Biochemist: A glycine sits between a proline and an aspartate in a loop of our target, a DNA-binding MarR family transcriptional regulator from Solirubrobacterales. The binder is a nanobody, numbered sequentially along its chain.

The target sequence is MTDEVRAAMSELLAAERRLRGRDPHRPGDLSATQVRALFQLERGEACTAGELAKRADLSPASMTAMLDQLEQGGIVERHRSEKDRRQVIVSLTDAGHEILAARRAHIEARTREVLSVYSDHELEAASKVMRSLAGLLDGFGR

The starting nanobody is DVQLQESGGGLVQAGGSLRLSCAASGSILSFISMGWWRQAPGKEREFVARITSGGRKELADSVKGRFTISIDSAENTLALQMNRLKPEDTAVYYCFAFTSPNYWGQGTQVTVSS

Predicted starting complex, target first:
């Protein structure tokens, strides 16, 4: 059983790696970098473009290019602070909030469908195993 | 690679109507949002209208009540119905698709004579 669990974990990690490699280049999808930046805005209040670049681990030039694309799409908006015109404030639009919520809801629904065939007991046991393996991976290299 | 092709531009008298269409090479329903921008001579390109994959529509204040944006999924086209046209609506109209990366059409000329 331990070897079967280890093999299943390896298969899951490989599938996740393939998922990352397939997209961000499909039409109609957000890139991984765009999602990271938008997640930072969703967590909190509107912030400066500089703060967002730091939190998303992007250069100022890369963040500006990304915000240009997102603003053209109606996902974010930018405006200068009335108090300090050198600051550019970035926020999610209503459309931006809706798109992120729909993406989150779609993923949650698909996950629920996949897991619907298991009992609560099986899911609880699986959760315990997965947390233990996550702890093992966090411990490697220490 | 996405290709966008506009059609339906032309010359029309003030108060008239035009319907612009934008055909896409891929499924139009797969885009996060699509829309229309325009550029008048000597001016910067400005937003006109957009529609998201969830159906949310947004129009610029200058065209609200006169323009309507829609998707024809059967024809795989984006449309802009322009009514009660004014001379200030004269511009090149660009179809736009928000993806990664963003795509623009070549533009279609709309001229509104007084």
């Amino acid at each position: 059983m331990t070897d079967e669990v280890r093999a299943a974990m390896s298969e899951l990690l490989a599938a996740e790696r393939r998922l990352r490699g397939r997209d961000p280049h499909r039409p109609g999808d957000l890139s991984a970098t765009q999602v990271r930046a938008l997640f930072q805005l969703e967590r909190g209040e509107a912030c400066t473009a500089g703060e967002l670049a730091k939190r998303a681990d992007l250069s100022p030039a890369s963040m500006t290019a990304m915000l240009d694309q997102l603003e053209q799409g109606g996902i974010v908006e930018r405006h200068r602070s009335e108090k300090d015109r050198r600051q550019v404030i970035v926020s999610l639009t209503d459309a931006g909030h809706e798109i992120l919520a729909a993406r989150r809801a779609h993923i949650e629904a698909r996950t629920r469908e996949v897991l619907s065939v298991y009992s609560d007991h099986e899911l609880e046991a699986a959760s315990k195993v997965m947390r233990s393996l996550a702890g093992l991976l966090d411990g490697f290299g220490r | 690679d996405v290709q966008l092709q506009e059609s339906g531009g032309g010359l029309v008298q003030a108060g008239g109507s035009l319907r612009l269409s934008c055909a896409a090479s891929g499924s139009i329903l797969s885009f996060i949002s699509m829309g229309w921008w325009r550029q008048a001579p000597g001016k910067e390109r400005e937003f006109v209208a957009r529609i998201t994959s969830g159906g949310r529509k947004e129009l610029a204040d200058s065209v609200k009540g006169r323009f309507t944006i829609s998707i024809d999924s059967a024809e795989n086209t984006l449309a802009l119905q322009m009514n009660r046209l004014k001379p200030e609506d004269t511009a090149v109209y660009y179809c736009f698709a928000f993806t990664s990366p963003n795509y623009w059409g070549q533009g279609t000329q709309v001229t509104v004579s007084s």

Structural biologist: All structures and effects on binding here are a model's estimates, not measurements. Each step is compared with the parent sequence, the best design so far. The starting nanobody has no reliable predicted placement on the target.

Biochemist: Is S100T, in CDR3, predicted to bind more strongly or more weakly than the parent sequence?

Structural biologist: More weakly, so Ser100 stays. Threonine keeps the hydroxyl and adds a methyl group, but neither version docks convincingly, so no contact explains the loss.

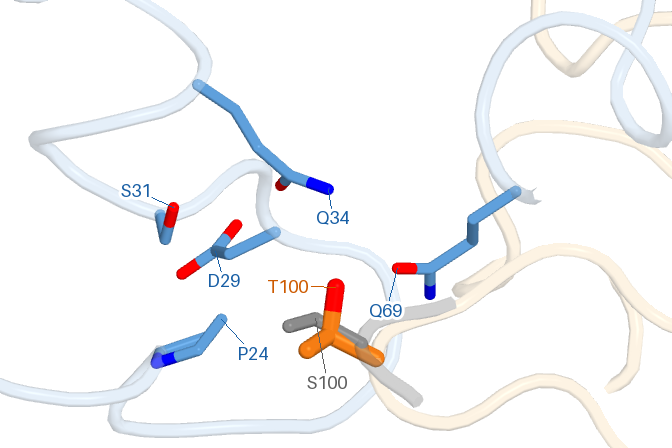
S100T near the target's Asp29, Gln34 and Gln69, with the old side chain gray, the new one orange and target residues blue. Throughout, dashed lines are the polar contacts of just the one model drawn; only those that persist from model to model count as bonds in the text.

Biochemist: Is predicted binding diminished by R56Y, in CDR2?

Structural biologist: Yes, and we keep Arg56. An aromatic ring replaces a flexible positive side chain, though without a trustworthy complex I cannot say which property matters.

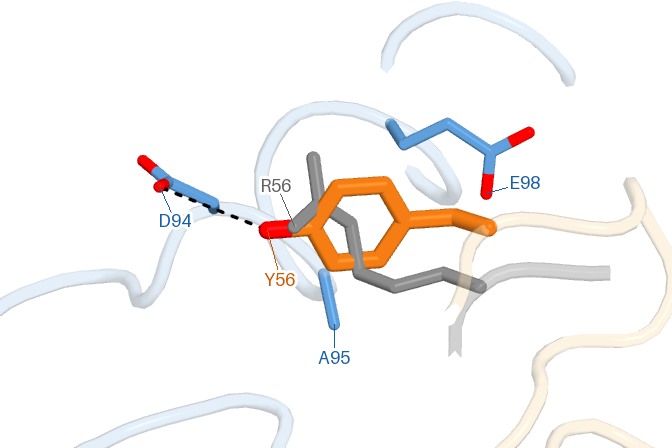
R56Y with the target's Asp94, Ala95 and Glu98.

Biochemist: I need a binder at least as good as the parent sequence. Does N102E, in CDR3, clear that bar?

Structural biologist: No, it is predicted to fall short and is dropped. It puts a negative charge in place of a neutral amide, and the placement remains uncertain.

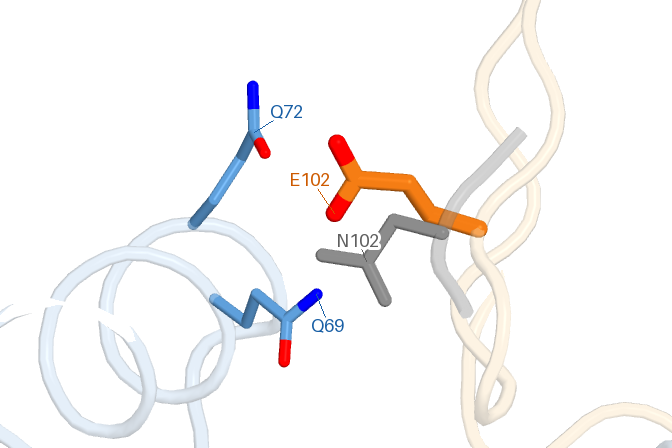
N102E with the target's Gln69 and Gln72.

Biochemist: Is I32M, in CDR1, a predicted improvement?

Structural biologist: No, a step backward. Methionine is also hydrophobic, but longer and unbranched. Again there is no dependable interface to interpret, and the starting sequence stands.

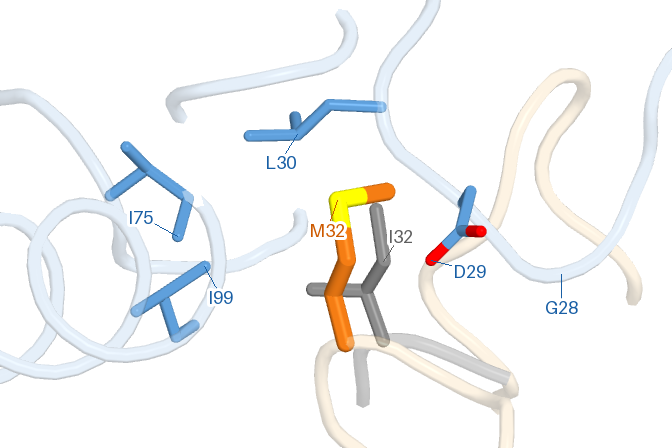
I32M with the target's Gly28, Asp29, Leu30, Ile75 and Ile99.

Biochemist: Is G54L+N102S expected to be a stronger or weaker binder?

Structural biologist: Far stronger, and it becomes the parent sequence. A credible complex now appears. The binder's Leu54, in CDR2, packs against Glu98 and Ile99 on a target helix, offering nonpolar surface that glycine lacks. Its Ser102 forms a backbone hydrogen bond to the target's Gln69. The substitutions arrive together, so neither can take the credit alone.

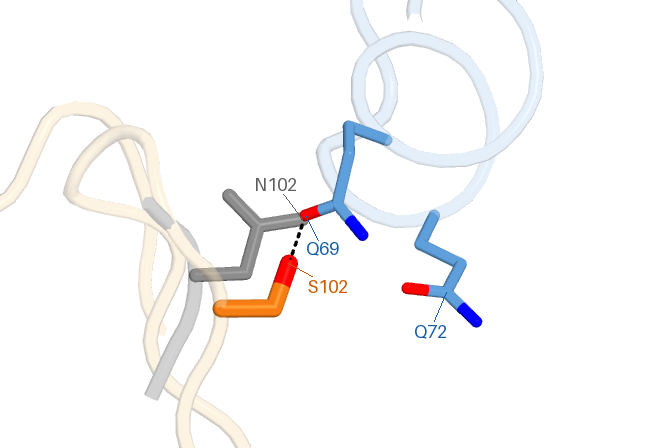
N102S with the target's Gln69 and Gln72.

Biochemist: Does F96Y, at the base of CDR3, diminish predicted binding?

Structural biologist: No, it is about the same, and Phe96 stays. Phenylalanine rests against the target's Gln72 and Gly73, while tyrosine only grazes them. The extra hydroxyl seems tolerated but brings no evident benefit.

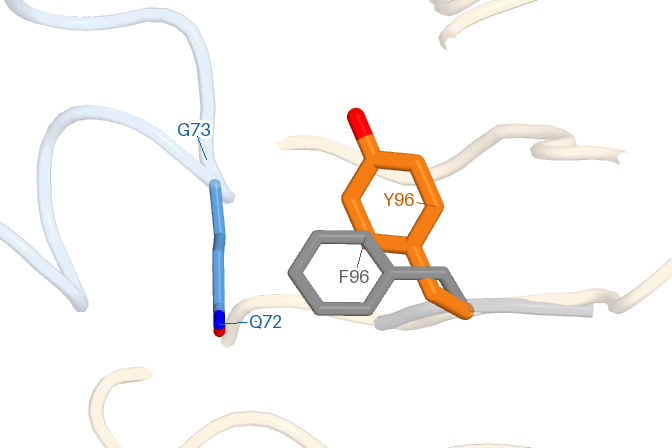
F96Y with the target's Gln72 and Gly73.

Biochemist: Does R56N+F98K at least match the parent sequence?

Structural biologist: No, its predicted binding falls far short, and it is discarded. In the parent, Arg56 lies along the target's Asp94, Ala95 and Glu98, forming a salt bridge with that glutamate. The binder's Phe98, in CDR3, sits against the target's Gln69, Leu70, Gly73 and Ile75. The variant has no reliable placement. Asparagine cannot make the salt bridge, and lysine brings charge to a largely nonpolar patch, so either could be responsible.

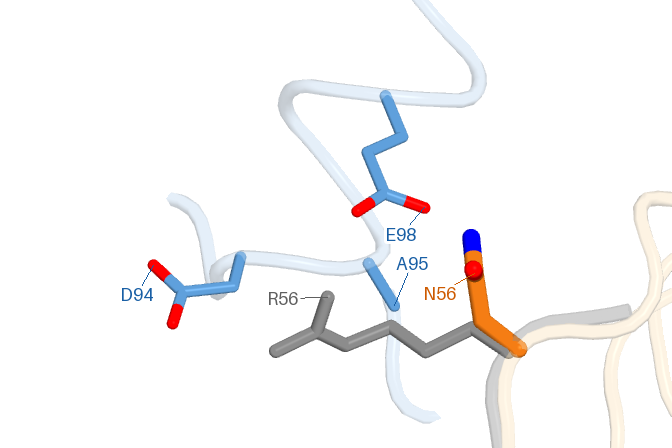
R56N with the target's Asp94, Ala95 and Glu98, the variant laid onto the earlier design's pose.

Biochemist: Does the model see L54P as an improvement?

Structural biologist: No, a large setback, so Leu54 remains. Leucine reaches the target's Glu98 and Ile99, whereas the proline variant no longer docks convincingly. Proline has less reach and constrains the backbone, so it may both remove that packing and distort CDR2.

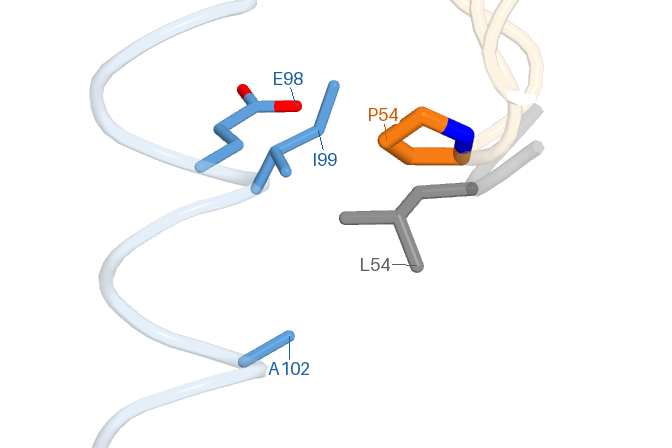
L54P with the target's Glu98, Ile99 and Ala102.

Biochemist: Is predicted binding stronger or weaker with F31R+I32W, both in CDR1?

Structural biologist: Far weaker, and the pair is rejected. The parent's Phe31 just brushes the target's Gly28, while its Ile32 fits against Gly28, Asp29 and Leu30. The variant loses any clear placement. Tryptophan may be too bulky beside that loop, but the new arginine could also contribute.

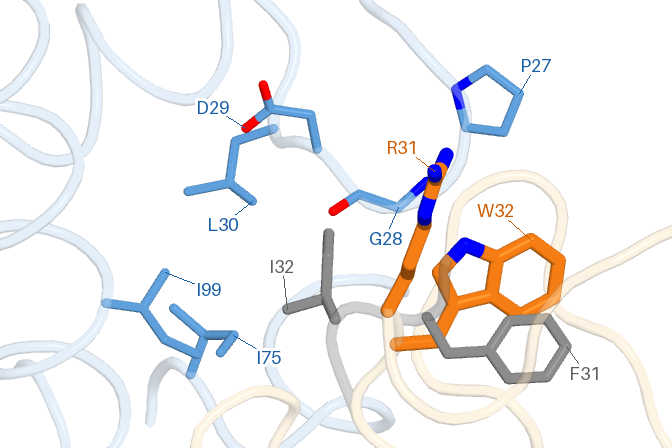
F31R+I32W with the target's Gly28, Asp29 and Leu30, the variant laid onto the earlier design's pose.

Biochemist: Is binding expected to diminish with R56N+T99E?

Structural biologist: Yes, greatly, and the parent sequence stays. The parent has Arg56's salt bridge and a backbone-to-backbone hydrogen bond from Thr99, in CDR3, to the target's Gly28. The variant has no dependable complex. Besides removing the positive charge, it may put glutamate near the target's Asp29, though these effects cannot be separated.

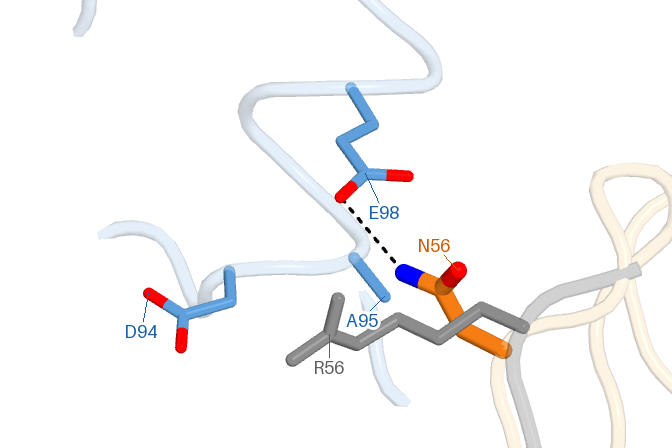
R56N with the target's Asp94, Ala95 and Glu98.

Biochemist: Does T99G alone meet the parent's standard?

Structural biologist: Yes, it is predicted to surpass it, and becomes the new parent sequence. Gly99 gives up threonine's backbone bond and only skims the target's Gly28 and Asp29. The binder's Ile32 now bonds backbone to backbone with Gly28 instead of packing against it, and Phe31 settles onto that glycine. Ser100 trades its hydrogen bond to the target's Gln34 for packing against His25. Removing the side chain plausibly lets CDR1 fit the target loop better.

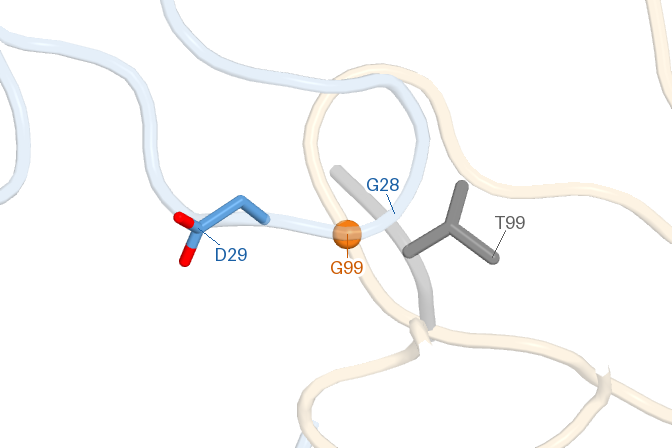
T99G with the target's Gly28 and Asp29.

Biochemist: Would F98L be an improvement?

Structural biologist: No, it is predicted to be roughly equal, and Phe98 is retained. Phenylalanine touches the target's Leu30, Gln69, Leu70, Gly73 and Ile75, while leucine keeps only Gln69 and Leu70. The binder's Ser33 and Phe96 gain packing against Gly73, perhaps compensating, although Ile32 loses the target's Leu30 and Ser100 loses His25. A smaller hydrophobic residue seems acceptable here.

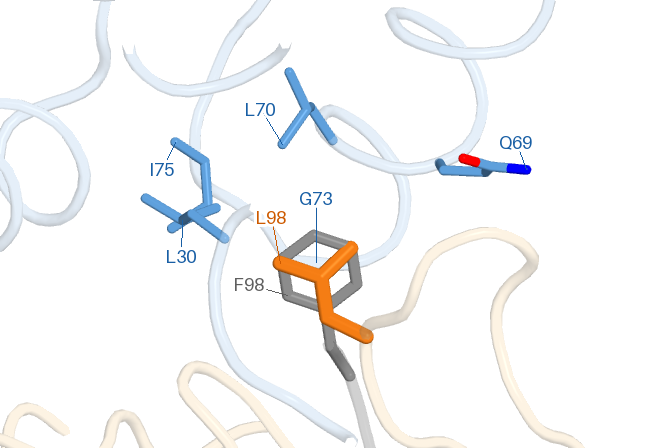
F98L with the target's Leu30, Gln69, Leu70, Gly73 and Ile75.

Biochemist: Does G99Y make a stronger or weaker binder in the model?

Structural biologist: A much weaker one, so Gly99 stays. Tyrosine packs against the target's Pro27 and Gly28, where glycine hardly touches the loop, and the binder's Ser100 and Ser102 gain hydrogen bonds to Gln34 and Gln72. However, Phe31 loses its packing on Gly28, Ile32 loses its backbone bond there, and framework Trp37 leaves the target's Gln72. The ring appears to make its contacts at CDR1's expense.

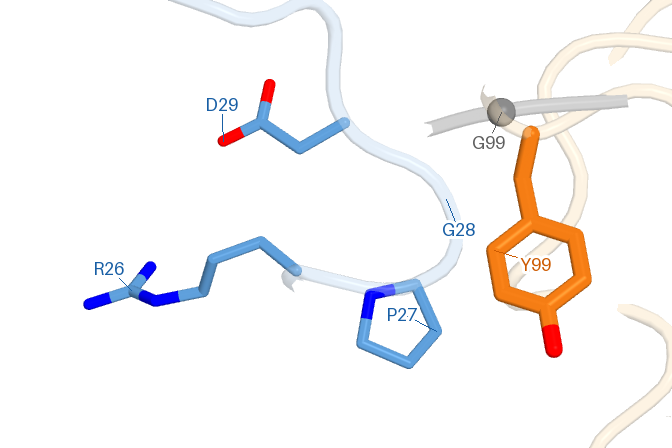
G99Y with the target's Arg26, Pro27, Gly28 and Asp29.

Biochemist: Is predicted binding diminished by S33V, in CDR1?

Structural biologist: No, it is enhanced, and this becomes the parent sequence. Serine hydrogen-bonds to the backbone of the target's Gly73, whereas valine packs against it, now joined by the binder's Phe96. Ser100 and Ser102 gain hydrogen bonds to the target's Gln34 and Gln72. Meanwhile Leu54 loses the target's Ile99, and Phe98 loses Gln69 and Gly73. Glycine leaves the backbone exposed, and a small nonpolar cover may suit it better than a hydroxyl.

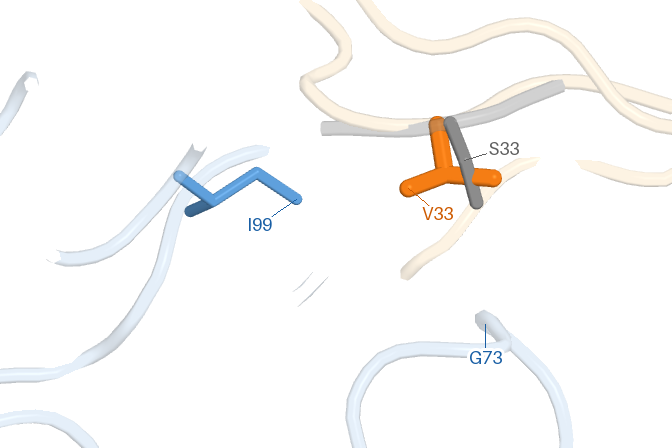
S33V with the target's Gly73 and Ile99.

Biochemist: Is S30H+R50E at least as good as the parent sequence?

Structural biologist: No, it is predicted to fall far short and is set aside. The parent's Ser30, in CDR1, lightly touches the target's Gly28 and Asp29, and its Arg50, in CDR2, lies against Gly73 and Gly74. The variant cannot be placed reliably. Arginine may suit the exposed carbonyls at that helix end better than glutamate, but the histidine's effect is not isolated.

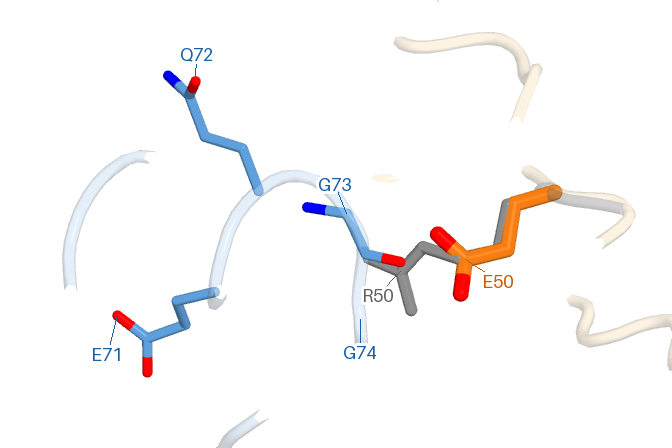
R50E with the target's Glu71, Gln72, Gly73 and Gly74, the variant laid onto the earlier design's pose.

Biochemist: Is G99N predicted to improve matters?

Structural biologist: No, it is a long step backward, and we keep glycine. Gly99 now just grazes the target's Gln69, while asparagine brushes Pro27, Gly28 and Asp29. The binder's Ser30 gains a backbone bond to Gly28, Ile32 packs against it, and Thr52 reaches the target's Ile99. But Ile32's backbone bond and Phe31's packing on Gly28 disappear, as with tyrosine, and Phe98 loses the target's Leu30. Even a medium-sized side chain seems to disturb CDR1's fit.

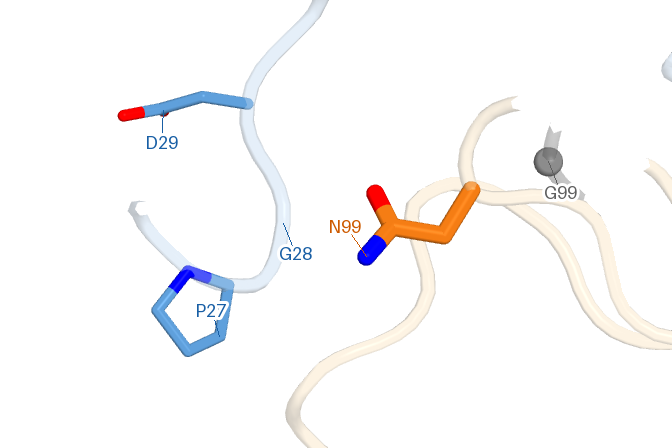
G99N with the target's Pro27, Gly28 and Asp29.

Biochemist: And G99S, is its predicted binding stronger or weaker?

Structural biologist: Weaker, so it is not adopted. Where glycine makes little contact, serine bonds backbone to backbone with the target's Gly28 and hydrogen-bonds to Gln34. The binder's Phe98 also regains the target's Gln69 and Gly73. These gains do not explain the decline. Perhaps CDR3 benefits from a backbone shape that glycine adopts most easily.

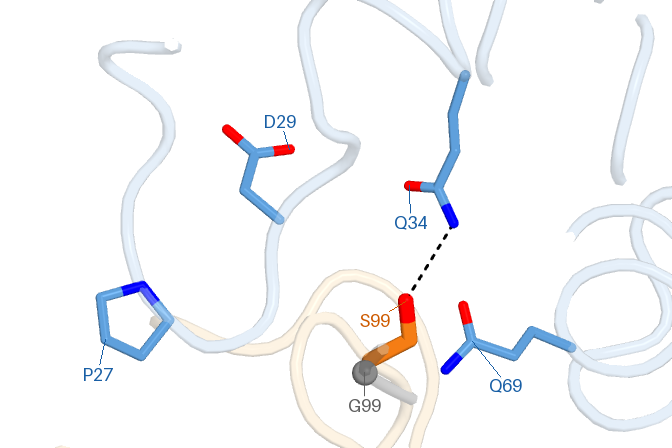
G99S with the target's Pro27, Asp29, Gln34 and Gln69.

Biochemist: Which design comes out best overall?

Structural biologist: The one carrying S33V+G54L+T99G+N102S. It is predicted to bind far better than the start, with moderate confidence in its interface.

Its sequence is DVQLQESGGGLVQAGGSLRLSCAASGSILSFIVMGWWRQAPGKEREFVARITSLGRKELADSVKGRFTISIDSAENTLALQMNRLKPEDTAVYYCFAFGSPSYWGQGTQVTVSS

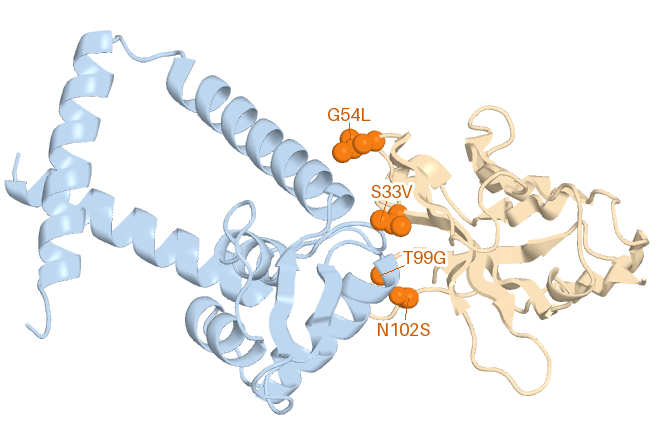
The whole final complex, with the target pale blue, the binder pale orange and the side chains that differ from the start as orange spheres.

Biochemist: What does this target want from a binder?

Structural biologist: The predictions favor covering three patches. At the target's loop from Pro27 to Leu30, the binder's Phe31 and Ile32 supply hydrophobic packing and a backbone bond to Gly28, with Val2 and Tyr103 against Pro27. Glycine at binder position 99 appears to leave room for that fit.

Around the target's Leu70 to Ile75, they favor small nonpolar Val33, an aromatic residue at 96 and a hydrophobic one at 98, flanked by Trp37 and Arg50. The binder's Ser100 and Ser102 offer small polar partners for the target's Gln34 and Gln72. On the target helix from Asp94 to Ala102, they favor Leu54 for packing and Arg56 for a salt bridge to Glu98.

They argue against proline at binder position 54 and every side chain tried at 99. Losing either arginine, putting charge at 98 or enlarging 32 also looks risky, though that evidence comes from paired substitutions or uncertain placements. Added contacts alone are a poor guide, since several variants gain them and are still predicted to bind more weakly.